Substitutions in a minibinder against a LuxR-related regulator

The target is the LuxR C-terminal-related transcriptional regulator of Vibrio nigripulchritudo, or possibly one domain of it.

Target sequence: MLLKFKTSRLEMQNHQLSPFKGVFPELTEKQFSVLHRYAIGGTVLSIASELACSQDNVRAHLNASKNKLEVANNHELRTVYLTRVMCLVASHLCI

Starting binder: MSEAVEILEELLDIAQEMLDAFVERAEEYEDDEERYARYASLAFILGEIINALKYWISYIRDEDSEEYSEELAEMREEVDSVIREVFGEDEDD

Predicted starting complex, target first:
């Protein structure tokens, strides 16, 4: 039943990710979409392909996200993403 | 063993435990479309996070690197603080 989570990202359109956008009120919808894909291991090339935009556009979104989240590098950007999302998920554990 | 890897493995264990809990709740509420969808979404994002953590662990082991341990320790503390708050625990034990 749960093995589906391994097999396909096509079933996770903007609909499934939209509730988590509110964790990042600093970011635009596009900036959030880029950040999510980057944090889970996407490359600039793969993200550009998935979002049908240029690699320079992806880099610009990542840079804007770093500025808005006040982090110095892409590693910190991934850490902030994972921290906020894990904390949101953890807040739903009880009751 | 690398301190960064140890912290990431602890976070991975936490994520796995949360995933199991939300899967169980999704099964419990399978007849309630709204609750089922919510718990299924939480389980889905945890699956993505688990995959990202496994990738990160593999990357650090290949590099044999101690970098980023301080940032990861802060992440671990923040996640743990939220879990303690959810269960209503105080820090004075």
């Amino acid at each position: 039943m749960l093995l589906k989570f391994k097999t396909s990202r096509l079933e996770m359109q903007n609909h499934q990710l939209s509730p988590f956008k509110g964790v990042f009120p600093e970011l635009t919808e596009k900036q959030f979409s880029v950040l999510h894909r980057y944090a889970i291991g996407g490359t600039v090339l793969s993200i550009a392909s998935e979002l049908a935009c240029s690699q320079d556009n992806v880099r610009a979104h990542l840079n804007a996200s770093k500025n808005k989240l006040e982090v110095a590098n892409n590693h910190e950007l991934r850490t902030v993403y994972l921290t906020r999302v894990m904390c949101l998920v953890a807040s739903h554990l009880c009751i | 063993m690398s301190e960064a890897v140890e912290i990431l493995e602890e976070l991975l264990d936490i994520a796995q435990e949360m995933l199991d809990a939300f899967v169980e709740r999704a099964e419990e509420y399978e007849d309630d479309e709204e609750r089922y969808a919510r718990y299924a979404s939480l389980a889905f994002i945890l699956g993505e996070i688990i995959n990202a953590l496994k990738y990160w662990i593999s990357y650090i082991r290949d590099e044999d690197s101690e970098e980023y341990s301080e940032e990861l320790a802060e992440m671990r503390e923040e996640v743990d603080s939220v879990i303690r708050e959810v269960f209503g625990e105080d820090e004075d034990d």

Every structure and binding effect described here is predicted by computer, not measured in a laboratory.

What happens when the binder's first helix takes L11S, A15V and F22I together? Binding is predicted to weaken greatly, and no reliable complex emerges. Binder Leu11 originally rests on target Met86, which Ala15 grazes, while Phe22 lies against target Val89, His92 and Leu93. Shrinking Leu11 and Phe22 may strip away hydrophobic contact, though no single substitution can be blamed.

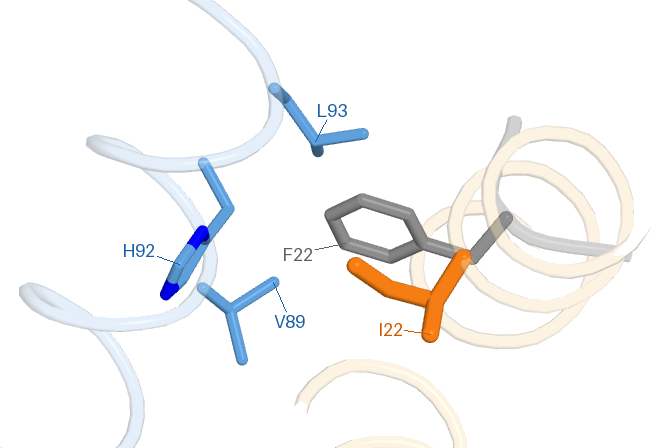
F22I beside target Val89, His92 and Leu93, with the old side chain gray, the new one orange and target residues blue. The close-ups each come from a single predicted structure, whose polar contacts are dashed; the description keeps to bonds found in a majority of the models.

Does V23A, in the same helix, matter? Predicted binding is essentially unchanged. Neither valine nor alanine keeps a contact with the target, which probably explains the indifference. The starting design remains the running best.

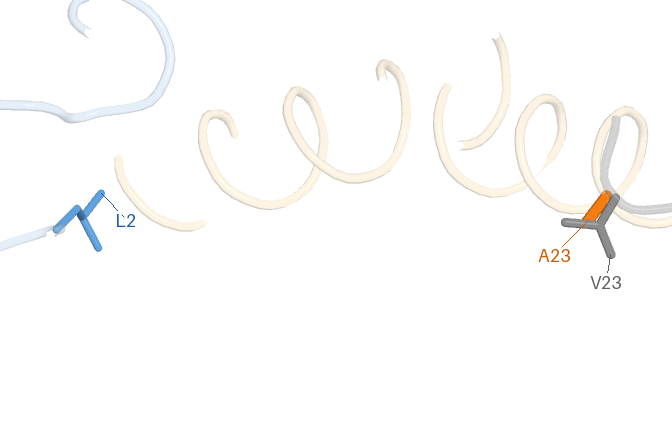
V23A, shown with target Leu2.

How about a larger ring, with F22W? By the model, this variant is much less likely to bind. Phenylalanine fits against target Val89, His92 and Leu93, whereas tryptophan leaves the binder's placement uncertain. Its double ring may be too bulky for that spot.

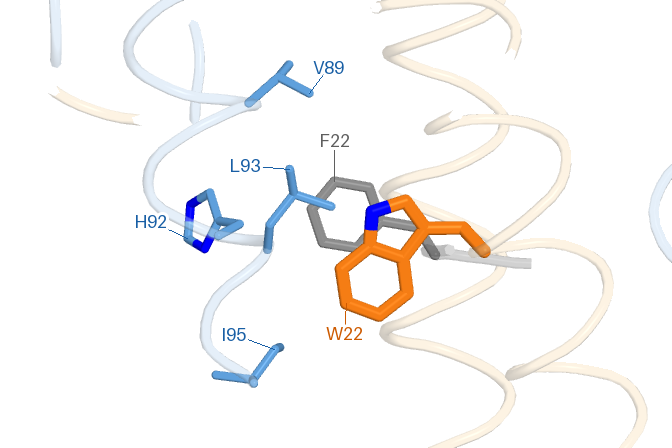
F22W with target Val89, His92, Leu93 and Ile95.

And a charge there, with F22D? This is expected to hurt, though less severely. Aspartate reaches target Leu93 but not Val89 or His92. Binder Arg25 also stops leaning on Leu93, while binder Tyr39 starts. A short, charged side chain seems a poor cover for this largely hydrophobic patch, so Phe22 stays.

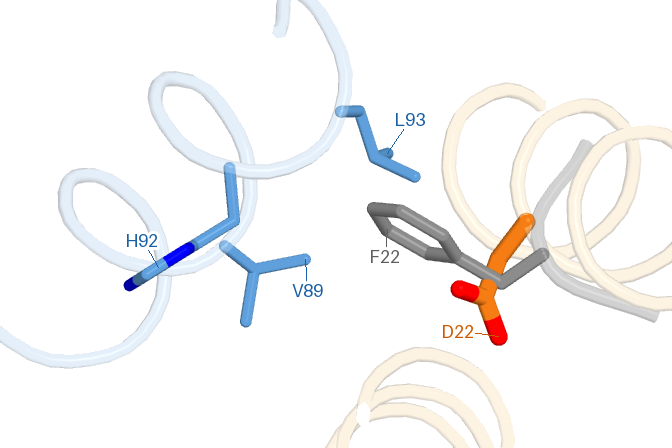
F22D with target Val89, His92 and Leu93.

What does F87L do at the end of the third helix? It is predicted to strengthen binding and joins the running best. The phenylalanine touches target Cys94; leucine instead meets target Leu93, as binder Ile83 now does too. The smaller, more flexible side chain may let this end of the helix settle around the target's leucine.

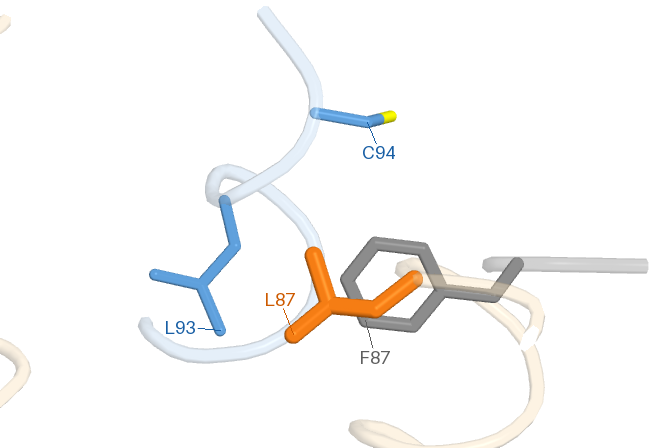
F87L beside target Leu93 and Cys94.

Now take E48Y, in the second helix: what follows? Predicted binding drops sharply, with no trustworthy arrangement of the two proteins. In the running best, binder Glu48 hydrogen-bonds to target His36 and lies against both it and Ile40. Tyrosine removes the carboxylate and adds a rigid ring, plausibly spoiling the bond and the fit. Glu48 is kept.

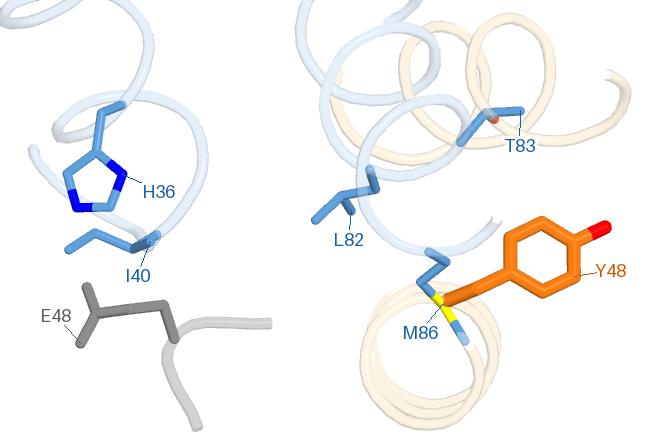
E48Y laid onto the earlier design's pose, with target His36, Ile40, Leu82, Thr83 and Met86.

What about A52G, one turn along? The model makes this variant far more likely to bind, and it becomes the running best. Alanine presses on target Ile40, while glycine only brushes Ala39 and Ile40. Glycine usually destabilizes helices, and lighter contact does not itself explain the gain. Perhaps removing the methyl group lets the helix sit more comfortably against the target.

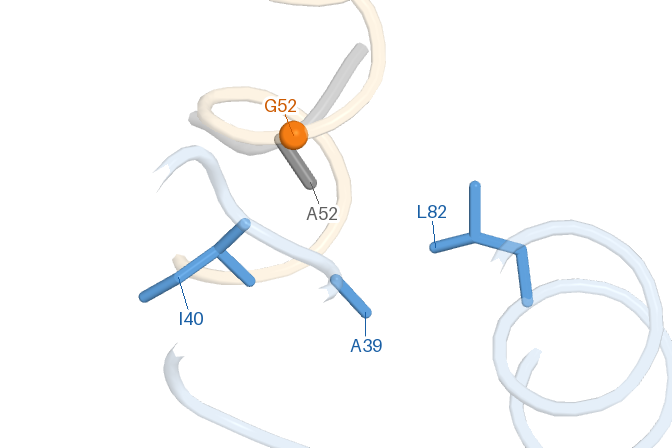
A52G with target Ala39, Ile40 and Leu82.

How do L11Q, L46R and E71K, one in each helix, fare together? They are expected to hurt badly, and the model cannot place the binder with confidence. Binder Glu71 sits against target Thr79 and the like-charged Glu76, so lysine looks reasonable there. But binder Leu11 and Leu46 cover target Met86 and Val89, and polar replacements may cost more than any charge relief returns. The separate effects are unknown, and none is carried forward.

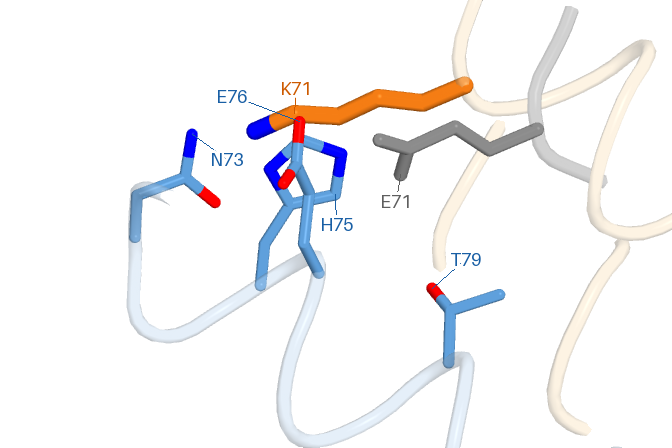
E71K laid onto the earlier design's pose, with target Asn73, His75, Glu76 and Thr79.

What of M18Y, N51F and E78I, again spread across the helices? A large loss of binding is predicted, without a dependable model of the complex. Binder Met18 nestles against target Val89, Ala90 and Leu93, Asn51 skims target Ile40, and Glu78 lies on target Thr83 and Cys87. Stiff rings and a branched chain may fit worse than these more adaptable residues, but the culprit is unclear. The running best stands.

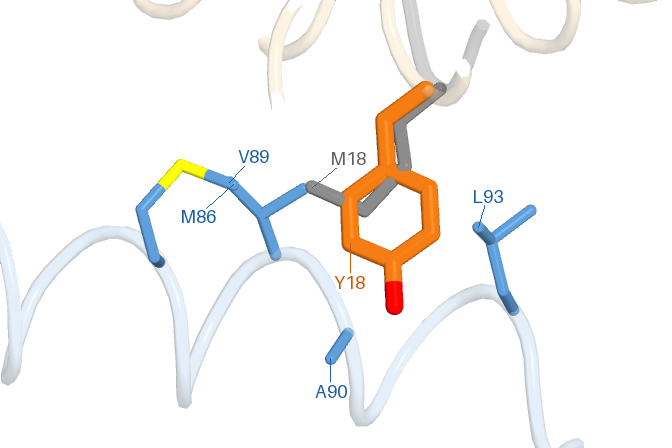
M18Y among target Met86, Val89, Ala90 and Leu93.

Suppose the second helix takes G52W and W56L, and the third E78Q: what then? The binder is much less likely to bind, by the model, and its position is unresolved. Tryptophan at 52 could crowd target Ala39 and Ile40, while leucine at 56 gives up the broad ring lying across target Arg78, Thr79 and Leu82. Glutamine at 78 removes a charge beside target Thr83 and Cys87. Any of these could contribute, and all are dropped.

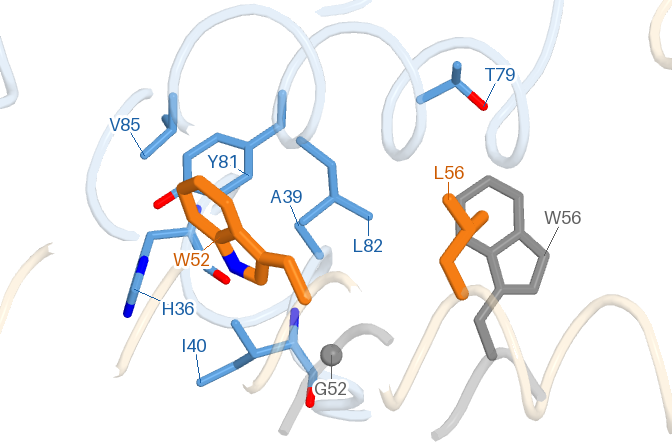
W56L and G52W laid onto the earlier design's pose, with target His36, Ala39, Ile40, Thr79, Tyr81, Leu82 and Val85.

Does K54R, in the second helix, make a difference? The predicted effect is negligible. Both side chains are positive and neither steadily touches the target, so little change makes sense. Lys54 stays.

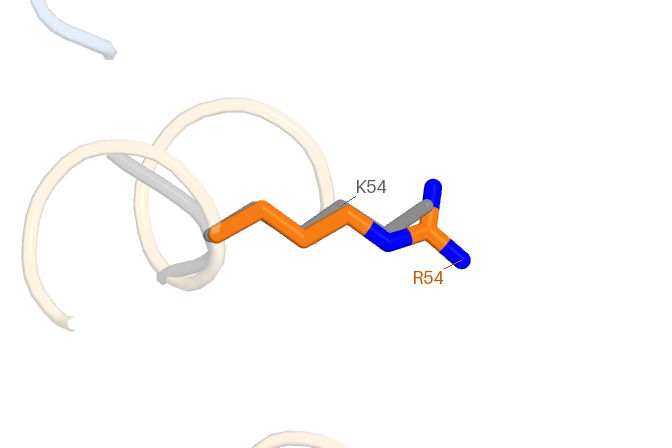
K54R, with no target residue near enough to draw.

What comes of R38N and I45P in the second helix, with V79T in the third? They are predicted to weaken binding severely, leaving no credible docking. Binder Arg38 only grazes target His92, but Ile45 contacts target Phe20 and Val85, and Val79 contacts target Met86. Proline disrupts a helix's backbone hydrogen bonds, making it a suspect, though threonine also brings a hydroxyl to a greasy site. The set is discarded.

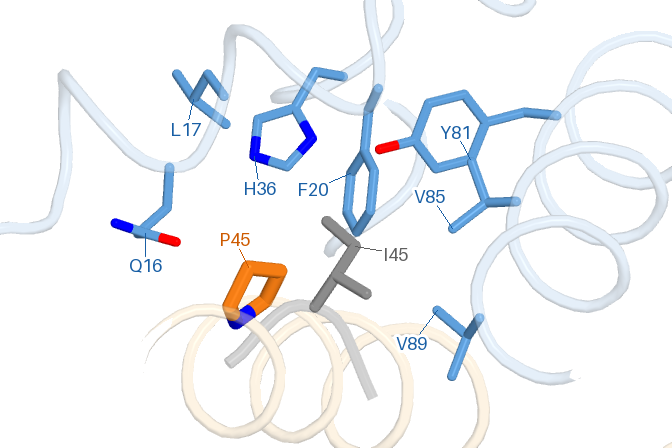
I45P with target Gln16, Leu17, Phe20, His36, Tyr81, Val85 and Val89.

And A15Y in the first helix, with E67L and V82W in the third? Together they are expected to hurt greatly, and no convincing complex forms in the model. Binder Ala15 just reaches target Met86, and Val82 sits against target Cys87, Ala90 and Ser91, while Glu67 has no lasting target contact. Large rings at 15 and 82 may hold the helices apart from the target, although neither is tested alone. The running best is unchanged.

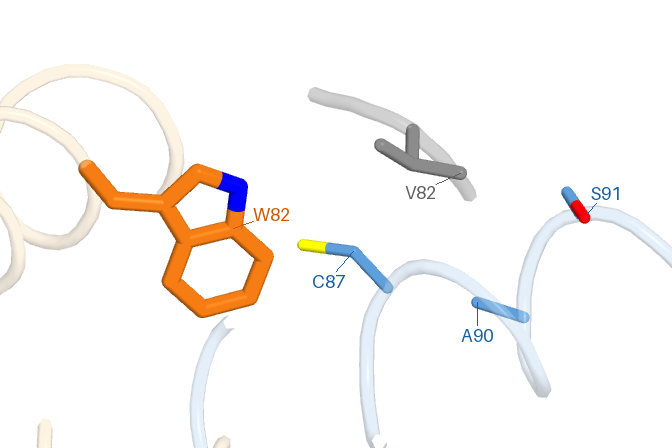
V82W laid onto the earlier design's pose, beside target Cys87, Ala90 and Ser91.

Where do F44W, N51K and Y59E, all in the second helix, lead? They are expected to help, and all three enter the running best. Tryptophan meets target Gln16 and Leu17, as phenylalanine does, possibly covering them more fully. Lysine at 51 skims target Ile40 like the asparagine before it, and position 59 has no steady target contact either way. Binder Ile45 loses touch with target Val85. These contacts do not reveal which substitution earns the gain.

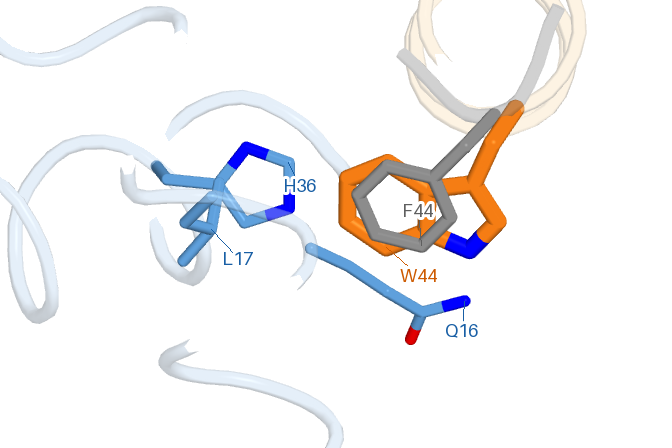
F44W with target Gln16, Leu17 and His36.

What does L72H do in the third helix? It is predicted to weaken binding, so Leu72 stays. Neither residue holds a target contact, yet the interface shifts. Binder Tyr39 loses its contact and backbone hydrogen bond with target Ile95, and binder Glu71 moves from target Glu76 to His75. Binder Ala15 settles on target Met86, and binder Glu59 forms a salt bridge with target Arg78, evidently without compensating. Histidine may disturb the packing between the binder's own helices.

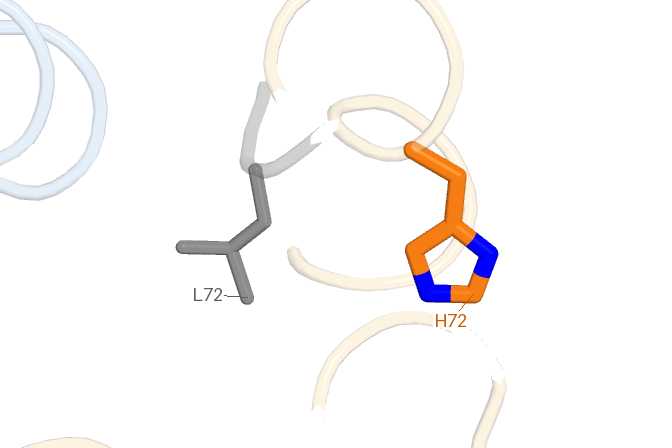
L72H, with the old binder laid onto the new pose and no target residue close enough to draw.

How does Y55H fare in the second helix? Binding is predicted to stay about level, and the running best keeps Tyr55. Either ring rests on target Gly41, in a loop, which suggests that both serve. The salt bridge from binder Glu59 to target Arg78 appears here too, again without an overall gain.

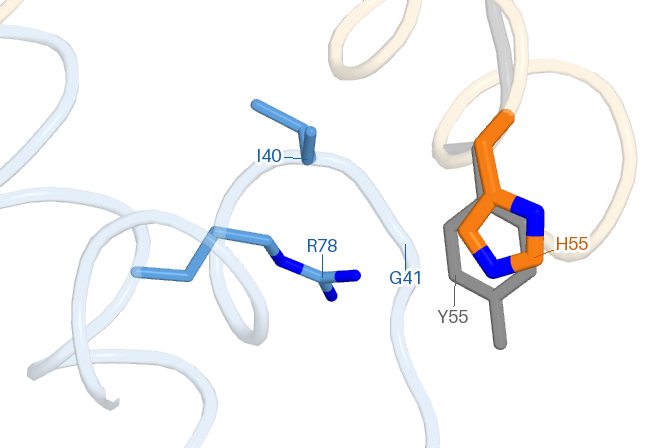
Y55H with target Ile40, Gly41 and Arg78.

The best design overall carries F44W, N51K, A52G, Y59E and F87L. Its interface is confidently modelled, and it is predicted to be far more likely to bind than the starting design.

Its sequence: MSEAVEILEELLDIAQEMLDAFVERAEEYEDDEERYARYASLAWILGEIIKGLKYWISEIRDEDSEEYSEELAEMREEVDSVIREVLGEDEDD

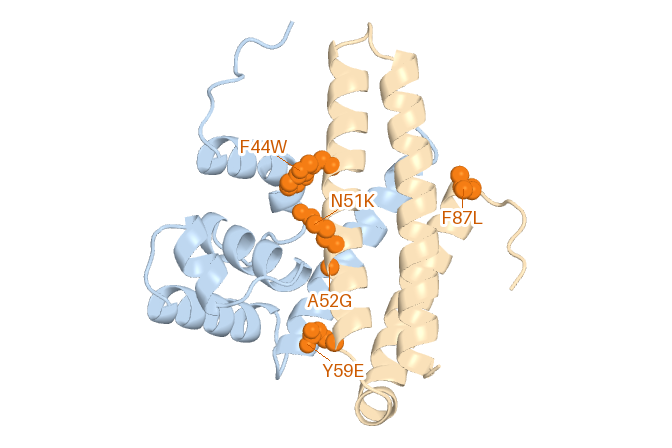
The whole final complex, with the target pale blue, the binder pale orange and side chains that differ from the start as orange spheres.

So what does this target want? The predictions favor hydrophobic cover along the target helix from Leu82 to Leu93. Binder Leu11, Ile49 and Val79 gather at target Met86; binder Met18, Phe22, Leu42 and Leu46 at target Val89; and binder Ile83 and Leu87 at target Leu93. Binder Trp56 and Met75 cover target Thr79 and Leu82, while binder Trp44 and Ile45 meet target Leu17 and Phe20, respectively.

The clearest preferences in the predictions come from single substitutions: phenylalanine at binder position 22, leucine at 87, glycine at 52 beside target Ile40, and glutamate at 48, where it can hydrogen-bond to target His36. They also favor leucine at 72, even without a target contact, while positions 23, 54 and 55 tolerate the modest changes tried.

The predictions argue against tryptophan or aspartate at binder position 22 and tyrosine at 48. More tentatively, since these come in groups, they discourage polar residues at the hydrophobic contacts, proline within the second helix, and large rings at the close-set positions 15, 52 and 82.